# Minibinder design against the lipoprotein LpqN

The starting design is a 90-residue minibinder that lays its second strand alongside an exposed strand of the target, lipoprotein LpqN from Mycolicibacterium.

Target sequence: MVPTPGTSAADEDCAPAAPPAVPVDVRIDDPKAPTVVVGAPEGWTTTPTPDGVTLTGPDGMSGTVTIAETALDPAAAFRGYADDLTASTTMSTMSLLPAETCGFSGQKLMGQLGGTVPDTVLYQARIVHVPGYLIAVYVEAPTGTTDFDAEAPVLTQGLQIGLP

Starting binder sequence: MAFFEIYINSDPEDFEELHEKLSEIAVELIERFGLGVSLLIEPEDDSTIIIARFTLREKVPPEEVKRFLREALKERGVPDSVRIDYYEED

The predicted pose of the binder on its target:
Amino acid sequence: MVPTPGTSAADEDCAPAAPPAVPVDVRIDDPKAPTVVVGAPEGWTTTPTPDGVTLTGPDGMSGTVTIAETALDPAAAFRGYADDLTASTTMSTMSLLPAETCGFSGQKLMGQLGGTVPDTVLYQARIVHVPGYLIAVYVEAPTGTTDFDAEAPVLTQGLQIGLP
Amino acid sequence: MAFFEIYINSDPEDFEELHEKLSEIAVELIERFGLGVSLLIEPEDDSTIIIARFTLREKVPPEEVKRFLREALKERGVPDSVRIDYYEED
């Protein structure tokens, strides 16, 4: 069975969000690393970073797409990500749902983070484990940002993964 | 740290509503006990059980917290027969 042909448009988690979302190519300077394409809502801007991209939206919304090398298996990598996300907070909530992506193990995360500043943020993330790497699409906004519920899923509902 | 794990029989369709209710309880725990709180919610594989784990950053009187949690869950219509397991880690 050849793994390539069945990953097309019928697989919603394995493609960036459709137009009007704008595709964003994410690469790091590591030829062994995967590449990623996510869909960004219109009007968002992106800035390359050494481990992926930072995304900036209106009204204090922001996000990242990161590609990080890991020797951990999927369960351990996901626990580490969740622990790191909440490490500096005095309050956090987190819902975890299984979220296979492009045939790889993954999770969707959502909730609130607070306690590092007076303000609380809402967040959503999709994390995906491929051999040797953890891919994370993360988006957050201050509590009360009215467009967050509509715009965060554009980034987190799916992504394209390219293996080297 | 102190952990309270709650096993809730819930339809998957109600997951977002349950998340909202449990998040409100997390805020009330902070207000009542003055401690940092983390809440983790996830479905158990191949079942109607949702696992909710409240993590408090310091050790607490477990029976007082369990009583608080049961009352808070009851107020929000979560079933009476909720099991709450308690354990500690350093």

Binder residues V37, L39 and I41 form backbone hydrogen bonds with target T90, S92, M94 and L96, and binder S38 hydrogen-bonds to target S92. Along the same binder strand, L39 rests against target T93, L40 against M94 and L96, E42 against L96, and P43 against L97.

From the binder's first helix, F15 lies against target S95 and L97, H19 touches and hydrogen-bonds to S95, and I30 meets M91. The binder's loop residue R57 hydrogen-bonds to the backbone of target T89.

All structures and all changes in binding described here are computational predictions, and none has been checked by experiment. Each step makes one or more replacements in the reference, meaning the best design up to that point, and is compared with it.

## 1. F15D and R57S

Together, F15D and R57S are predicted to impair binding severely, and the variant has no reliable placement on the target. Aspartate puts a charge where the phenylalanine ring covered target S95 and L97, and serine is probably too short to reach the target T89 backbone as arginine does. Either loss could be responsible. The starting design remains the reference.

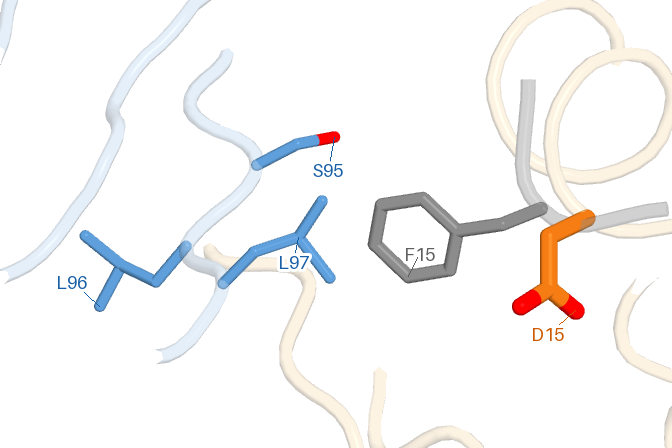
F15D near target S95, L96 and L97, with the variant laid onto the earlier design's pose; in all close-ups the old side chain is gray, the new one orange and the target's residues blue. Only one of the repeated predictions is pictured each time, with dashes for its possible hydrogen bonds; some don't hold up in repeat predictions, and the text doesn't count them.

## 2. S23V

S23V scores far below the reference and is dropped. Binder S23, in the first helix, only grazes target T93 and Q112, yet with valine no trustworthy complex emerges. A branched, nonpolar side chain may fit poorly in the space between this helix and the target.

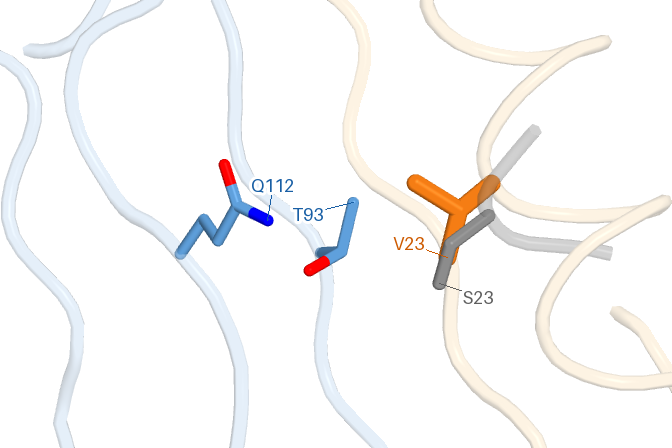
S23V beside target T93 and Q112.

## 3. L35A and I41S

The pair L35A and I41S is predicted to boost binding. Alanine gives up the faint contact that the binder's loop residue L35 had with target T90, while serine 41 keeps the backbone hydrogen bonds to target M94 and L96.

Elsewhere, binder H19 loses its hydrogen bond to target S95 but gains contact with T93 and M94, and binder R57 gains a hydrogen bond to the T90 backbone. Smaller side chains may let the helix settle differently against the target, though neither replacement can be credited alone. This variant becomes the reference.

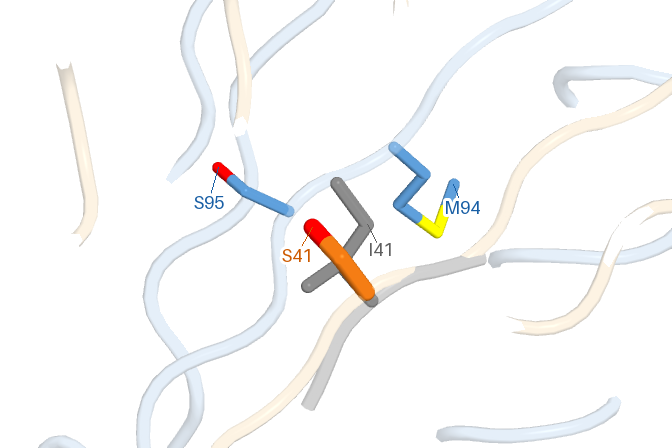
I41S next to target M94 and S95.

## 4. F15A, H19E and S41L

Combining F15A, H19E and S41L is computed to be highly unfavorable, with no dependable binding arrangement. Alanine removes the ring that lay against target S95 and L97. Glutamate brings a negative charge where histidine touched target T93, M94 and S95, and leucine returns nonpolar bulk to the pairing strand. Their effects cannot be separated, and none is kept.

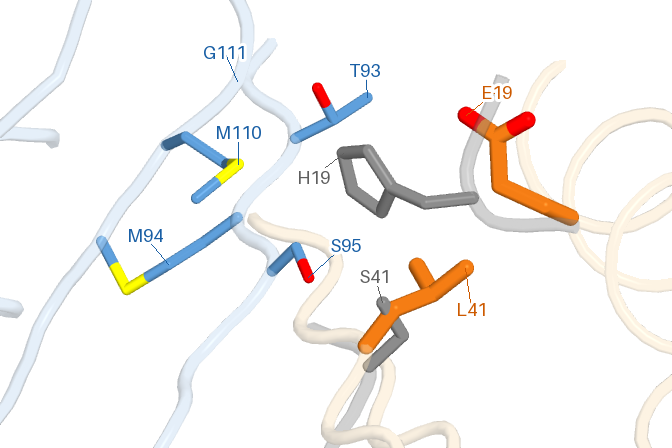
S41L and H19E near target T93, M94, S95, M110 and G111.

## 5. L39Y

L39Y is predicted to diminish binding sharply. Binder L39 pairs through its backbone with target S92 and M94, and its side chain lies against T93. With tyrosine the complex cannot be modelled with confidence, perhaps because the large, rigid ring has no room where the strands meet. Leucine stays.

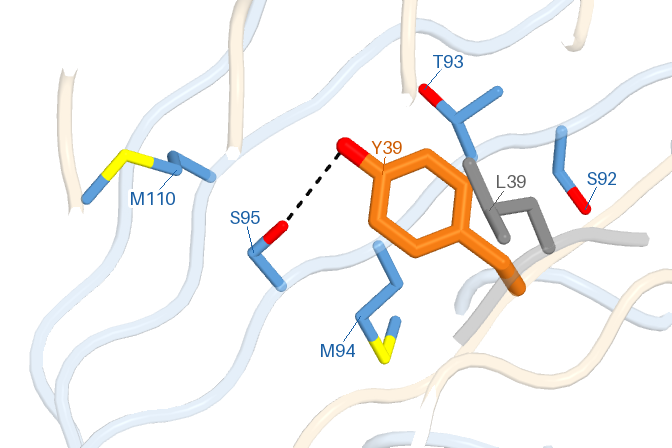
L39Y among target S92, T93, M94, S95 and M110.

## 6. S23V

Made in the current reference, S23V is again predicted to be very harmful. Binder S23 now sits directly against target T93, and valine leaves the binder without a convincing position. The repeat supports the idea that this spot has little room for a branched side chain, and serine is retained.

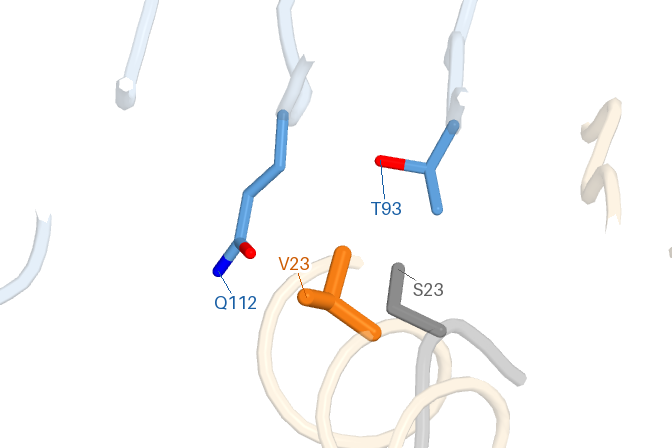
S23V with target T93 and Q112.

## 7. G36K, S38D and L39I

The three strand replacements G36K, S38D and L39I are predicted to improve binding. Where glycine only brushed target T90, lysine lies along A87, T89 and T90 and hydrogen-bonds to the backbone of T86. A long side chain with a positive tip is well suited to reaching the end of this target helix. Aspartate 38 preserves the hydrogen bond to target S92. Isoleucine 39, of a type common in strands, keeps the backbone pairing but no longer leans on target T93.

The binder also shifts. Its A26 gains contact with target M91 and its I30 with T90, while its F15 leaves S95 and L97 and its H19 leaves M94. Lysine adds the most obvious new interactions, but the gain belongs to the set, which is carried into the new reference.

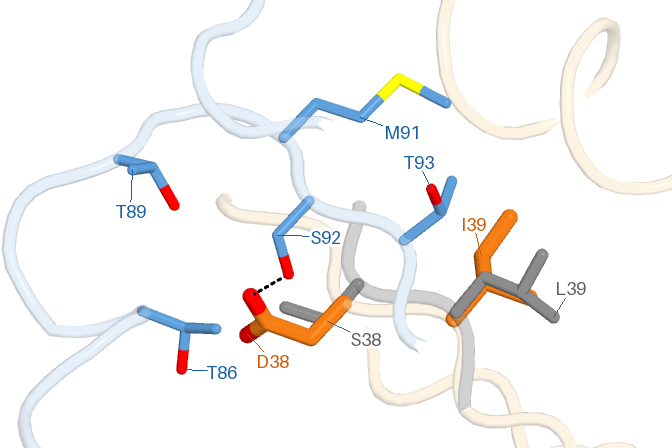
L39I and S38D alongside target T86, T89, M91, S92 and T93.

## 8. F15Y and S23V

With F15Y and S23V, the design scores below the reference. Neither phenylalanine nor tyrosine at binder position 15 holds a lasting contact with the target. Valine 23 presses against target M91, which serine only skimmed, but the binder moves and its K36 loses contact with target T90.

The added nonpolar contact may come at the cost of fit elsewhere. That agrees with the earlier valine results, although tyrosine could contribute. Both replacements are discarded.

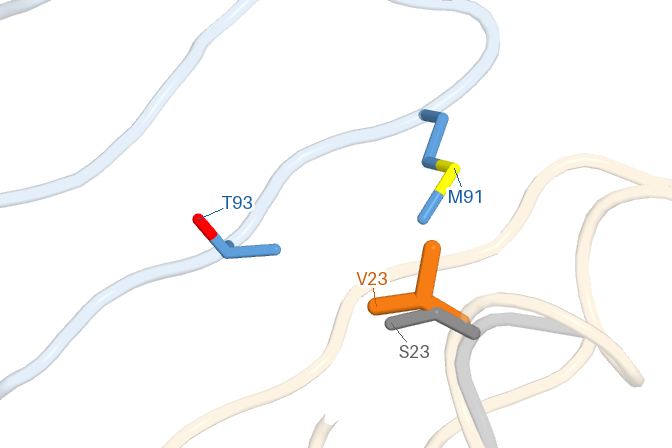
S23V near target M91 and T93.

## 9. S41E

S41E is computed to be unfavorable. Glutamate keeps the backbone hydrogen bonds to target M94 and L96 and adds a contact with S95. One possible cost is that a charged group becomes partly shielded from water with no opposite charge to pair with. The reference keeps serine.

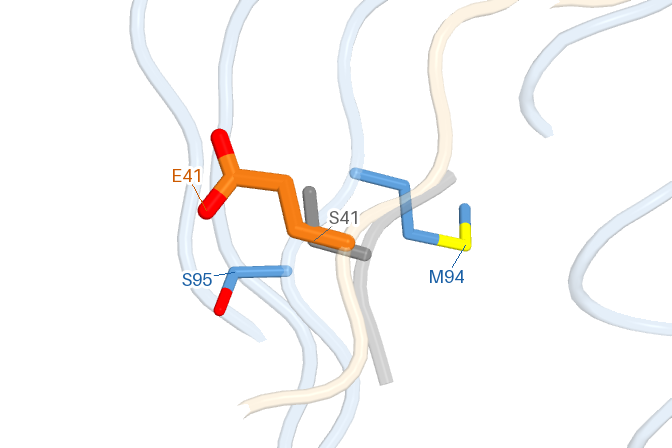
S41E beside target M94 and S95.

## 10. S41V

S41V is predicted to impair binding heavily and is set aside. Serine 41 pairs with target M94 and L96, whereas the valine variant finds no credible docking position. Valine usually suits strands, so the problem may be its branched, nonpolar shape at this particular site. Isoleucine was accommodated here in the starting design, however, so any such penalty depends on the surrounding residues.

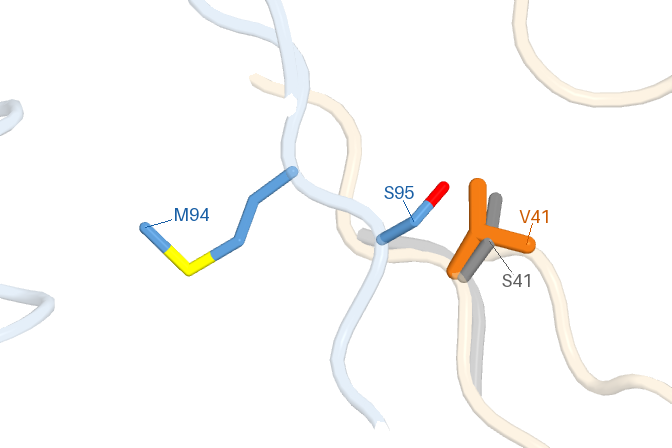
S41V next to target M94 and S95.

## 11. S41G

S41G falls far below the reference in predicted binding, although the backbone hydrogen bonds to target M94 and L96 persist. The contacts do not explain the drop. Glycine may make the strand too flexible, or the serine hydroxyl may have a role of its own. Small size alone does not appear to be enough, and serine stays.

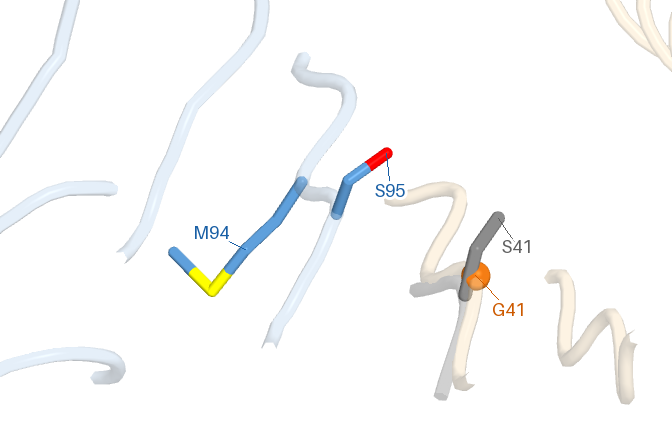
S41G facing target M94 and S95.

## 12. D38E

D38E is predicted to diminish binding greatly. The longer side chain hydrogen-bonds to target T86 instead of S92, and binder K36 loses its contacts with target A87 and T89. Since serine and aspartate both bond to S92, a short reach seems to matter more here than charge. Aspartate is kept.

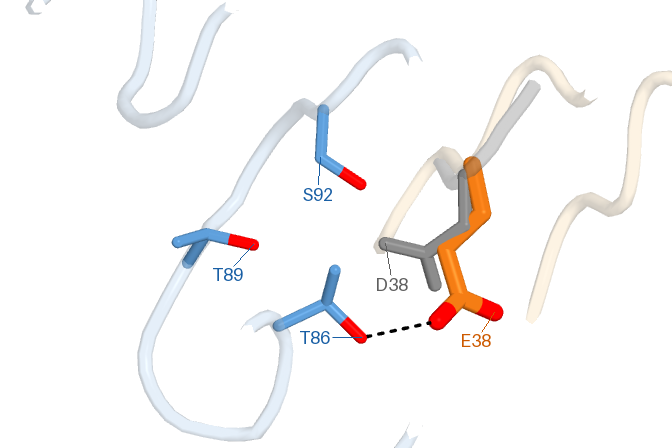
D38E near target T86, T89 and S92.

## 13. L29A

L29A is predicted to be helpful and enters the reference. Binder position 29, in the first helix, has no persistent target contact as either leucine or alanine, so the contacts offer no explanation. Alanine favors helices and might subtly adjust how neighboring binder residues A26 and I30 meet target M91.

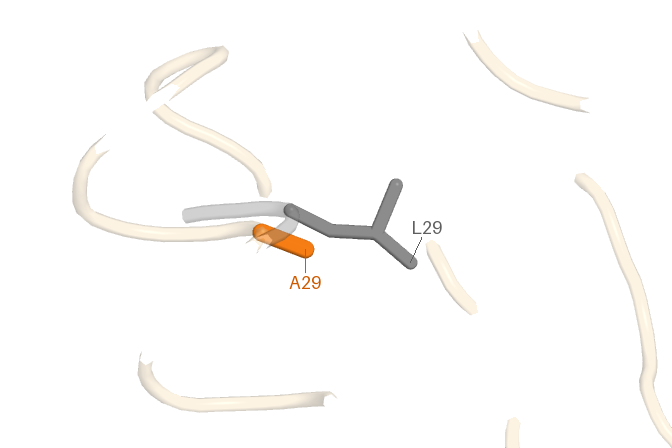
L29A, with no target residue close enough to be drawn.

## 14. D14L and P79L

D14L and P79L together are predicted to be harmless, scoring about level with the reference. Binder position 14 lies in the first helix and position 79 in a loop, and neither engages the target steadily before or after replacement. The added leucines are not adopted.

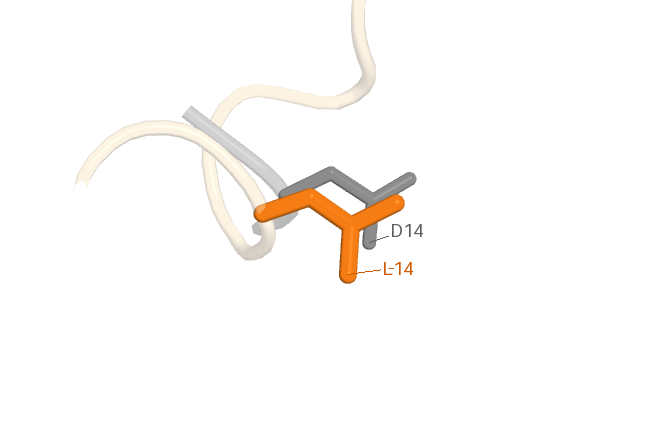
D14L, with no target residue near enough to show.

## 15. P79L

P79L alone leaves predicted binding essentially unchanged. Neither proline nor leucine in this binder loop makes sustained contact with the target, consistent with a position that matters little to the interface. The reference stays as it is.

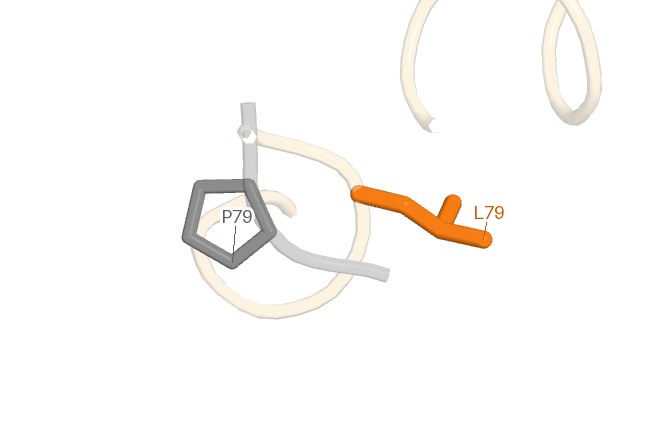
P79L, with no target residue within drawing range.

## The final design

The best design overall is the reference from step 13, carrying L29A, L35A, G36K, S38D, L39I and I41S. It scores far above the starting design, and its interface is predicted with confidence.

Final binder sequence: MAFFEIYINSDPEDFEELHEKLSEIAVEAIERFGAKVDILSEPEDDSTIIIARFTLREKVPPEEVKRFLREALKERGVPDSVRIDYYEED

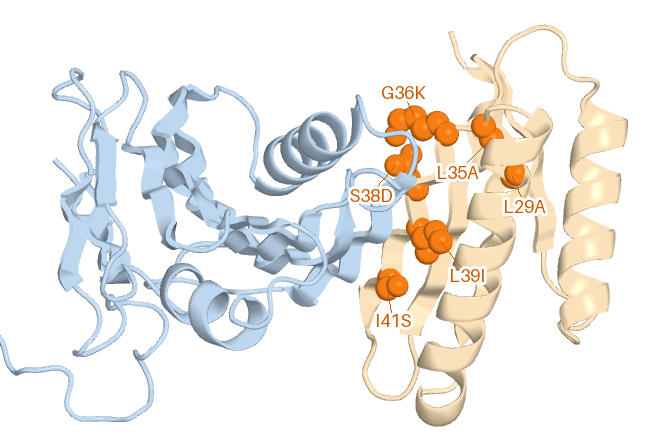
The whole final complex, with the target pale blue, the binder pale orange and the side chains that differ from the start as orange spheres.

## What LpqN wants from a binder

The predictions favor a binder strand that pairs through positions 37, 39 and 41 with the backbone of target T90, S92, M94 and L96. Nonpolar side chains flank this pairing: binder L40 covers target M94 and L96, P43 meets L97, and the helix residues A26 and I30 gather around M91, with I30 also touching T90. Binder H19 rests against target T93.

The preferred strand has a short hydrogen-bonding residue at 38 for target S92, an aliphatic one at 39 and serine at 41. It also has lysine at 36, reaching target T86, A87 and T89, although that was tested only with other replacements. Off the interface, alanine is favored over leucine at binder position 29.

The predictions argue against valine at binder position 23, glutamate at 38, tyrosine at 39, and glutamate, valine or glycine at 41. Extra contacts do not by themselves raise predicted binding, and side chains that fit without disturbing the paired strands appear to do best.